A nanobody against a cupin from Streptomyces caatingaensis

The surface this nanobody covered was a patch of strands and loops on a cupin from Streptomyces caatingaensis, where prolines, tyrosines and small hydrophobic side chains lay among polar and charged ones. All the structures and effects described here were predicted by computer and judged at the interface, and none was measured.

The target, possibly one domain of a larger protein, was: MALRDVAANRRRGGEMQVLLSPKTVGCATGFFGQLTLTPGEFVSEHYHPYSEEYLFVIEGALKVRLNGEQEVELAVGEGIVVPIGVRHRVTHSGSVRARAVFQLAPLAPRPDLGHVDTEPAPRAAEPVPDVGGTR

The starting nanobody was: QVQLQESGGGLVQAGGSLRLSCAASGSTSSISITGWYRQAPGKLRELVAAIGSDGDTLYADSVKGRFTISRDNAKNTVYLQMNSLKAEDTAVYYCNALVSRRFGFDQYWGQGTQVTVSS

The two are predicted to dock like this:
């Protein structure tokens, strides 16, 4: 699968492309993709009720605010795990485009149960990404 | 560095109440988030409630209005008050503590306590 073949989801801000998932490649345990943020962009606060999220920066820099308190800045080559149930908000840092890869596992029982917003999503009318995998 | 000891599980009738306790020992001042999670047989572990060091709380939608998380700092203990219990609340309940570090958290888990809700 190539990024150019995957539509970006912008529901919570930025551009999120789910590249590897049950829907795209028939995997069983999780999904993987890329997040792109430009200056001024953010991913609105949410948590994952079933999944851990791994995030690894490949270009630029991001800040991750965890549980409304701890802020962690990530530069190229740095990563973080967001535990199950921890609210997180991702903001662009620096002056250039930021890109990170992300992975979530295990899968939620259904894609629509995979995350819970804890602030208004900027584009709430856009559907959540359909990563596949059914109950 | 952090040890968690859960107590208060047991058998309770539907509509009843139960209070779980999670006593923390060791390097407790470095705990950023304490949470309750649950896992029923054949299901995934899921968040129930969490409380941050600043007192902010978070609840799963399925328990809002019925469960209350609270903390007693003098005892290093976090409580989960569970009211209006339903059969679907039957699970092993786990306490979790997250200790901040520069890039994320160290996680510590209790052994779990069984909650069984009978009709």
């Amino acid at each position: 699968m190539a990024l150019r073949d995957v539509a970006a989801n912008r529901r919570r801000g930025g551009e999120m492309q789910v590249l590897l998932s049950p829907k795209t490649v028939g995997c069983a345990t999780g999904f993987f993709g890329q997040l792109t943020l430009t200056p001024g962009e953010f991913v609105s606060e949410h948590y994952h009720p079933y999944s851990e999220e791994y995030l690894f920066v490949i270009e630029g820099a991001l800040k991750v605010r965890l549980n409304g308190e701890q802020e962690v800045e990530l530069a190229v080559g740095e990563g973080i795990v967001v535990p199950i149930g921890v609210r997180h908000r991702v903001t662009h840092s620096g002056s250039v485009r930021a890109r990170a890869v992300f992975q979530l596992a295990p899968l939620a029982p259904r894609p629509d149960l995979g995350h819970v917003d804890t602030e208004p999503a900027p584009r709430a009318a856009e559907p959540v990404p359909d990563v596949g995998g059914t109950r | 560095q952090v040890q968690l000891q859960e107590s208060g599980g047991g058998l309770v009738q539907a509509g009843g109440s139960l209070r779980l306790s999670c006593a923390a020992s060791g390097s407790t001042s470095s705990i950023s988030i304490t949470g309750w999670y649950r896992q029923a047989p054949g299901k995934l572990r899921e968040l129930v409630a969490a409380i941050g060091s600043d007192g902010d709380t978070l609840y799963a939608d399925s328990v809002k209005g019925r469960f209350t998380i609270s903390r007693d700092n003098a005892k290093n203990t976090v409580y989960l008050q569970m009211n209006s219990l339903k059969a679907e609340d039957t699970a092993v309940y786990y306490c979790n503590a997250l200790v901040s570090r520069r890039f994320g958290f160290d996680q510590y888990w209790g052994q779990g306590t069984q909650v069984t809700v009978s009709s």

Numbering runs sequentially along each chain, with no antibody scheme. The nanobody's framework residues Tyr37, Leu44, Glu46 and Leu47 met target loops around Tyr47, Tyr50 and Ile84. CDR1 touched target Asn67 and Val86, CDR2 reached Glu69 and Arg87, and CDR3 lay across Leu66, Gln70 and Pro83. Each round tested a mutation in the nanobody against the best design so far, the incumbent.

We begin with S53R in CDR2, where the serine only grazed target Glu69. The variant was predicted to bind better and became the incumbent. Arginine also barely reached Glu69, so the gain may have been electrostatic: a positive charge could offset the repulsion between that glutamate and the binder's Asp54.

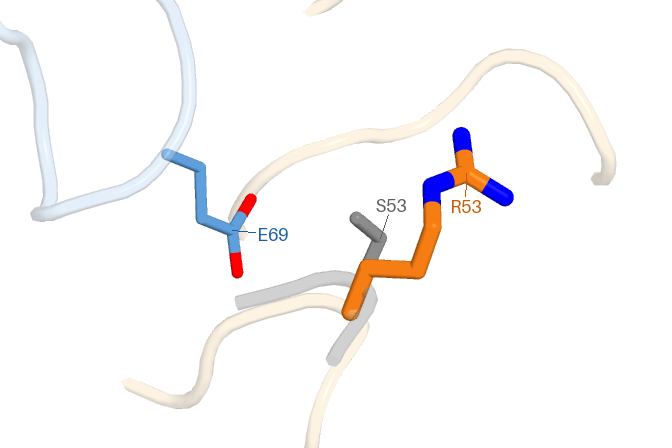
S53R beside target Glu69, with the old side chain in gray, the new one in orange and target residues in blue. These views use one predicted model apiece and draw its polar contacts as dashes; the discussion ignores those that don't recur across predictions.

Q107H replaced a CDR3 glutamine that packed against target Pro83. It was predicted to bind far worse, and glutamine stayed. No reliable pose emerged, so we can only guess that a rigid ring fitted less well than a flexible chain.

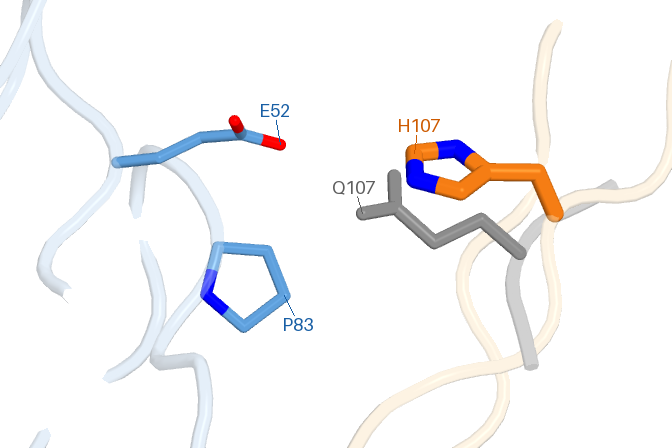
Q107H with target Glu52 and Pro83.

Back in CDR2, Leu58 rested against target Tyr47 and Arg87, and L58F made it aromatic. This was predicted to impair binding severely and was dropped. The complex could not be modelled with confidence, perhaps because the ring needed more room than those neighbours allowed.

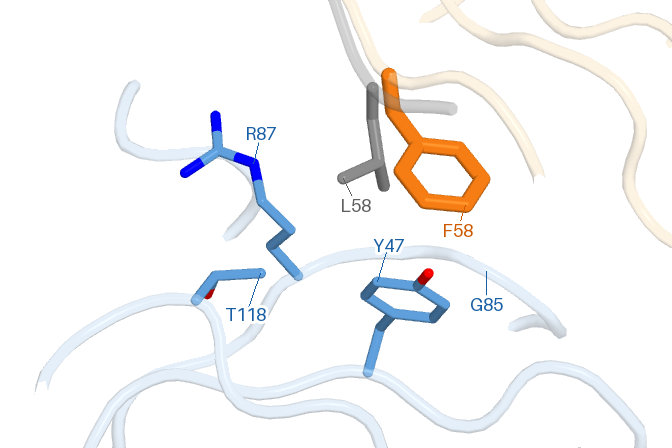
L58F among target Tyr47, Gly85, Arg87 and Thr118.

F105L shrank a CDR3 side chain that packed on target Leu66 and Pro83. The result was a much poorer predicted binder, so phenylalanine was retained. Without a trustworthy pose, the contacts offered no explanation for why leucine failed in this design.

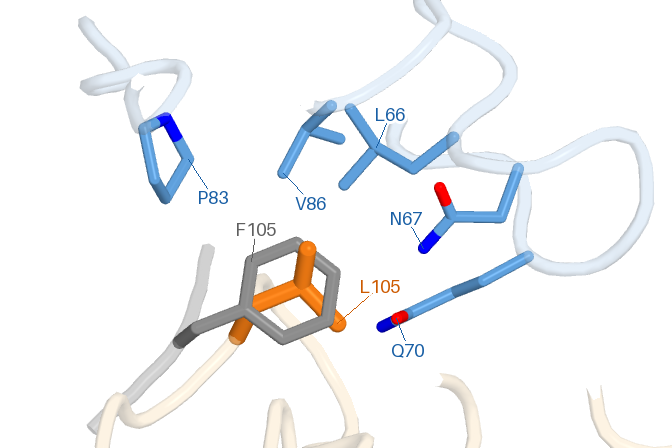
F105L among target Leu66, Asn67, Gln70, Pro83 and Val86.

R53N exchanged the arginine at the fringe of target Glu69 for a neutral amide. The variant was predicted to bind worse, and arginine stayed. Asparagine made no lasting contact with the target. Like the original serine, it was short and uncharged, which supported the idea that reach and positive charge mattered here.

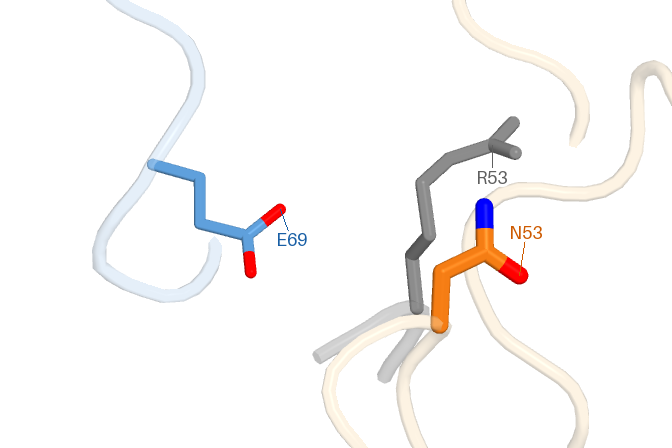
R53N near target Glu69.

In CDR1, S32P altered a serine that scarcely touched target Glu69. Binding was predicted to be far worse, with no dependable pose, and the mutation was discarded. Since there was so little contact to lose, proline probably constrained the loop's backbone unfavorably.

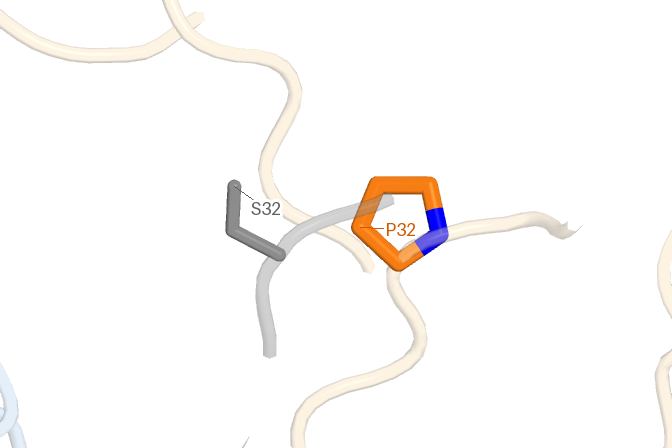
S32P laid onto the earlier design's pose, with no target residue close enough to draw.

S100P took away a CDR3 serine that hydrogen-bonded to target Gln70. It was predicted to bind about equally well, and the incumbent stood. Proline only brushed Gln70, and the salt bridge from binder Asp56 to target Arg87 also disappeared. Neither interaction seemed essential in this design.

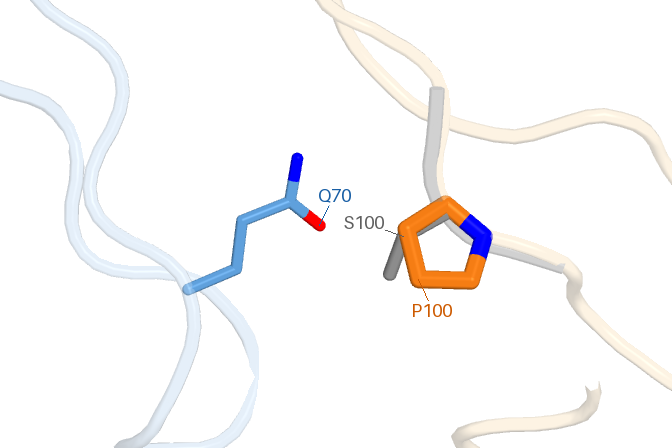
S100P beside target Gln70.

Leu98, also in CDR3, packed on target Pro83, and L98G removed its side chain. This gave a far poorer predicted binder with no credible pose, and leucine was kept. Glycine may have left a cavity or made the base of the loop too mobile.

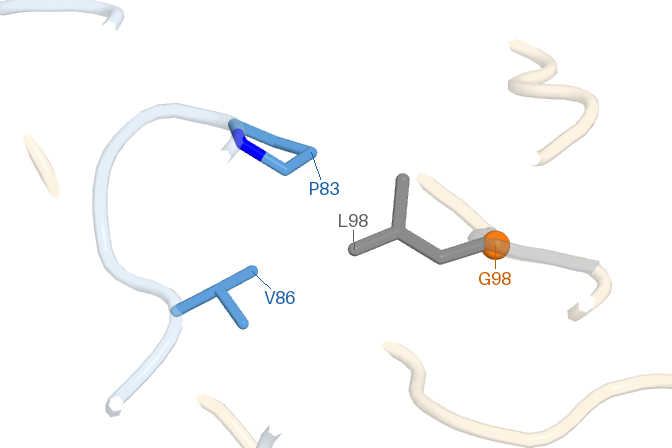
L98G laid onto the earlier design's pose, with target Pro83 and Val86.

L58Y returned to the leucine lying against target Tyr47 and Arg87. Tyrosine was predicted to bind much worse and was rejected. As with phenylalanine, the pose was uncertain, and the shared result suggested that this site had little room for an aromatic ring.

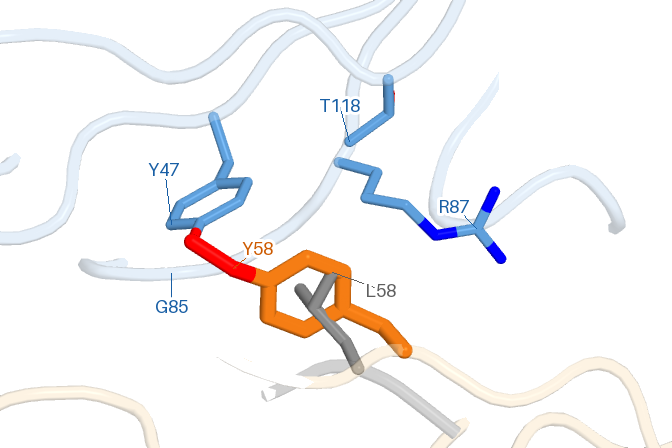
L58Y among target Tyr47, Gly85, Arg87 and Thr118.

G104K put a long, charged side chain on a CDR3 glycine that lightly touched target Gln70 and Ile80. It was predicted to impair binding greatly, so glycine remained. No convincing pose was found. Lysine may have crowded the target, or the loop may have needed backbone angles that glycine adopts most easily.

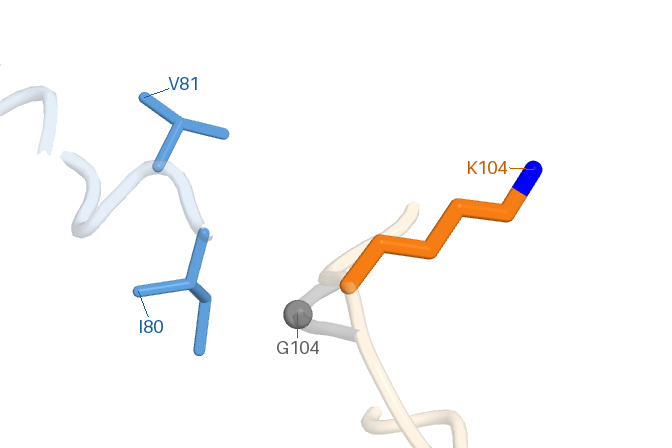
G104K near target Ile80 and Val81.

S100A removed just the hydroxyl from the serine hydrogen-bonded to target Gln70. Predicted binding was essentially unchanged, and serine stayed. Alanine barely met Gln70, which again suggested that a compact residue could manage without that bond.

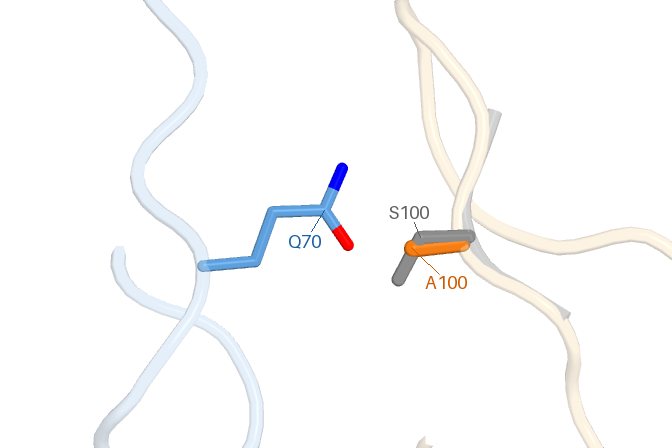
S100A beside target Gln70.

I33R swapped a CDR1 isoleucine, packed against target Asn67 and Val86, for arginine. This was predicted to improve binding, and the variant took over as incumbent. Arginine gave up that packing and hydrogen-bonded to the backbone of target Gly85. In CDR3, Phe103 gained contact with target Ile80 and Phe105 with Val86, while Leu98 left Pro83. The benefit plausibly came from both the new bond and this repacking.

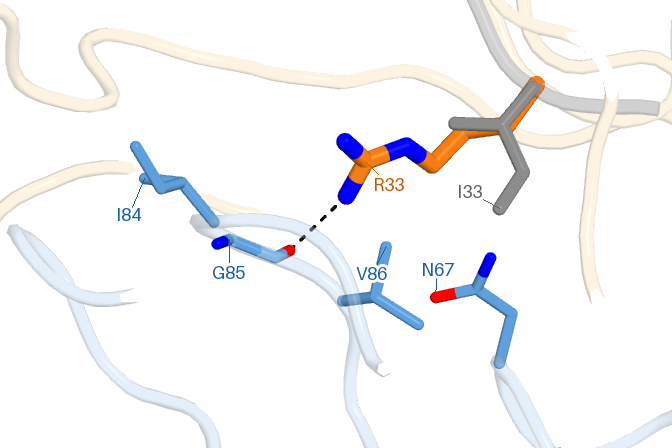
I33R with target Asn67, Ile84, Gly85 and Val86.

Y59F removed the hydroxyl of a CDR2 tyrosine that just skimmed target Tyr47. The variant was predicted to bind about the same and was not adopted. Phenylalanine was equally peripheral, and binder Phe103 lost its contact with Ile80 at no evident cost.

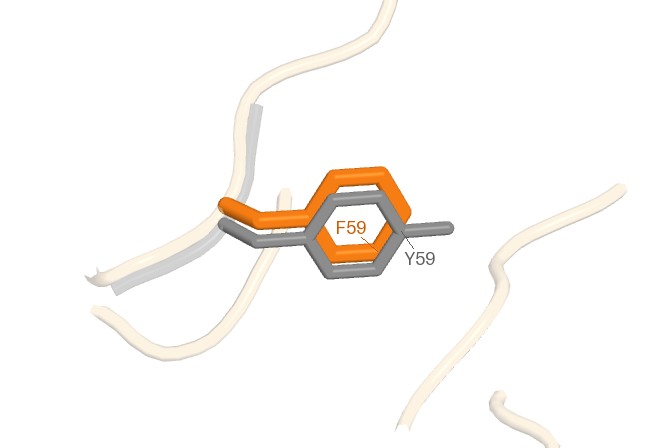
Y59F, with no target residue close enough to draw.

F105L then came up again, now in the design carrying Arg33, where the phenylalanine packed on target Leu66, Pro83 and Val86. This time it was predicted to bind better, and it became the incumbent. Leucine kept those contacts. Binder Arg53 formed a salt bridge with Glu69, whose unfavorable closeness to Asp54 disappeared. Ser100 now packed on target Gln70 and the backbone of Gly104 hydrogen-bonded to it, although Phe103 lost Val72 and Ile80. Only I33R distinguished this round from the earlier attempt, so Arg33 apparently set up an arrangement in which a smaller side chain let CDR3 settle against Gln70.

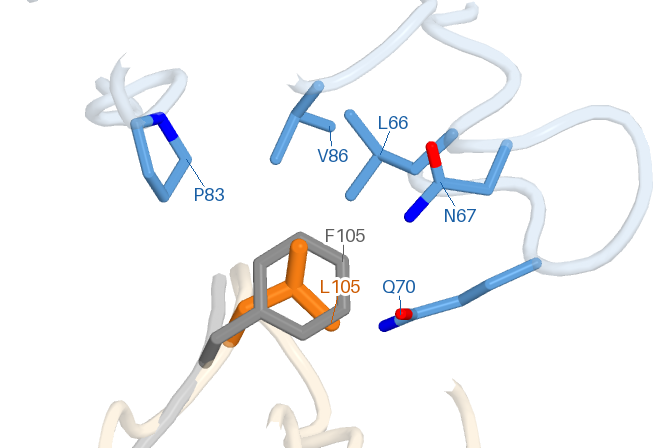
F105L in the Arg33 design, among target Leu66, Asn67, Gln70, Pro83 and Val86.

R33K kept the positive charge of the arginine bonded to the backbone of target Gly85. It was a far poorer predicted binder, and arginine was retained. Lysine still bonded to Gly85, and it added a hydrogen bond and packing with Asn67. However, binder Asp54 again sat close to Glu69, Ser100 lost its packing on Gln70, and Phe103 left Glu78. Arginine's longer reach and flat guanidinium group may have positioned the loops in a way that charge alone could not.

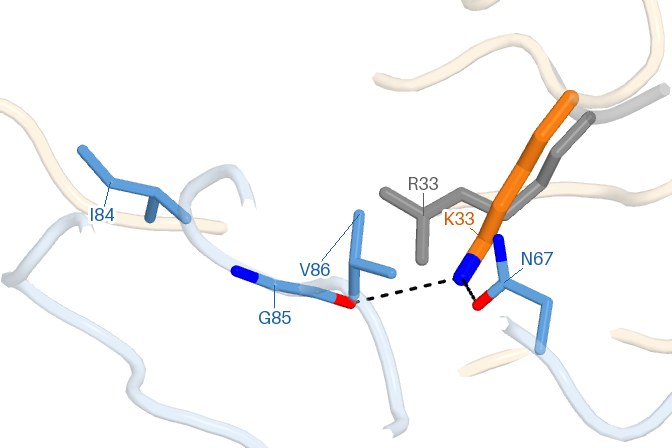
R33K with target Asn67, Ile84, Gly85 and Val86.

R102P changed a CDR3 arginine that hardly touched target Gln70 and Val72. Predicted binding held about level, leaving the incumbent in place. Proline made the same faint contacts, and Phe103 lost its packing on target Glu78. The side chain at 102 probably contributed little.

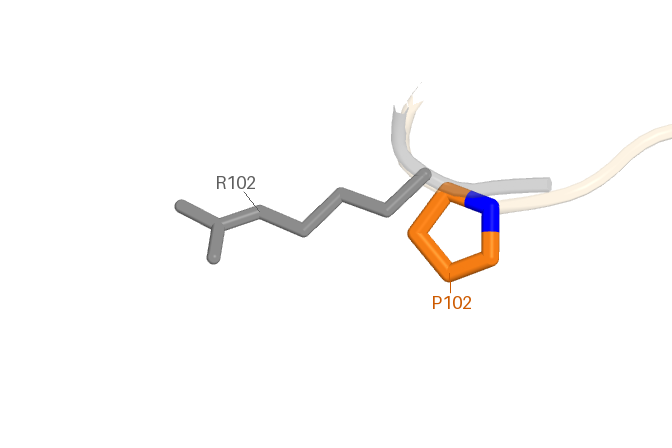
R102P, with no target residue close enough to draw.

S100L enlarged the serine that by now both hydrogen-bonded to and packed on target Gln70. The variant was predicted to bind far worse and was set aside. Leucine packed on Gln70, but the hydrogen bonds to it from position 100 and from the Gly104 backbone were gone. New CDR1 contacts, from Ser32 to Asn67 and from Arg33 to Asn67 and Val86, did not compensate. Alanine and proline had been tolerated, though in an earlier design, so bulk seemed a likelier cause than the missing hydroxyl.

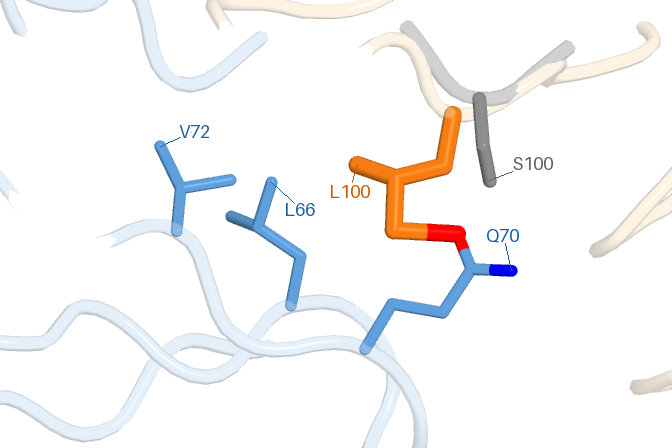
S100L with target Leu66, Gln70 and Val72.

R101K altered a CDR3 arginine whose backbone hydrogen-bonded to target Gln70. It made no appreciable difference to predicted binding, and arginine stayed. Lysine preserved the bond, as one would expect of a main-chain contact.

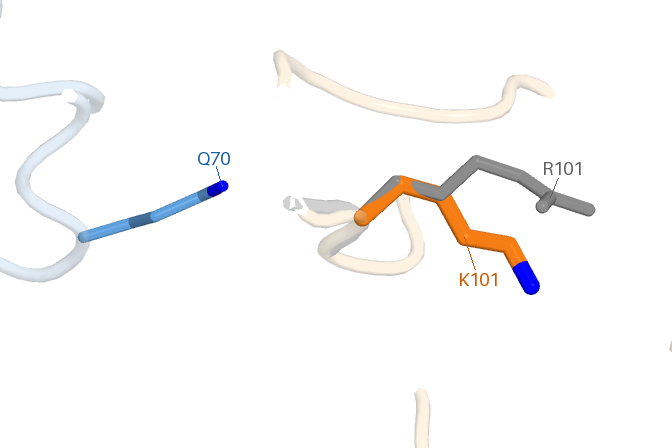
R101K beside target Gln70.

The best design overall therefore carried I33R/S53R/F105L. It was predicted to bind far better than the starting nanobody, and its interface was modelled with confidence.

Its sequence was: QVQLQESGGGLVQAGGSLRLSCAASGSTSSISRTGWYRQAPGKLRELVAAIGRDGDTLYADSVKGRFTISRDNAKNTVYLQMNSLKAEDTAVYYCNALVSRRFGLDQYWGQGTQVTVSS

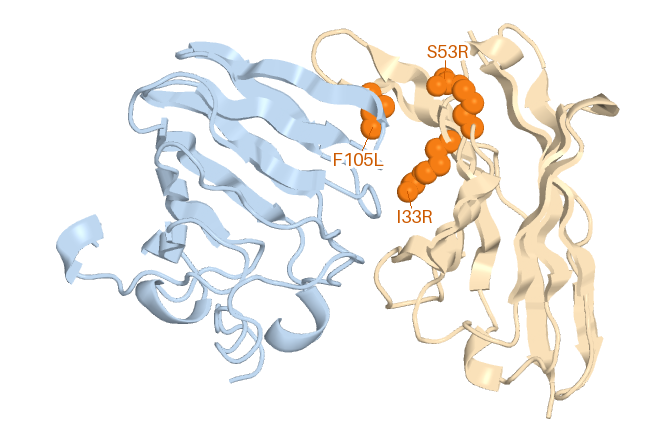
The final complex, with the target in pale blue, the binder in pale orange and the side chains that differ from the start as orange spheres.

So what does this target want? The predictions favor arginine at binder position 33, reaching the backbone of target Gly85, and at 53, pairing with Glu69. They favor leucine at 58, against target Tyr47 and Arg87, and at 105, against Leu66, Pro83 and Val86, though the latter helped only once Arg33 was present. Around target Gln70, they favor a compact residue at 100, glycine at 104 and a CDR3 backbone close enough to hydrogen-bond. Gln107 and Leu98 appear worth keeping, while positions 59, 101 and 102 tolerated the substitutions tried. The framework contacts with target Tyr47, Tyr50 and Ile84 persisted but were never tested by mutation.

The predictions argue against aromatic rings at binder position 58, proline at 32, lysine at 33 or 104, a short neutral residue at 53, glycine at 98, bulk at 100 and histidine at 107.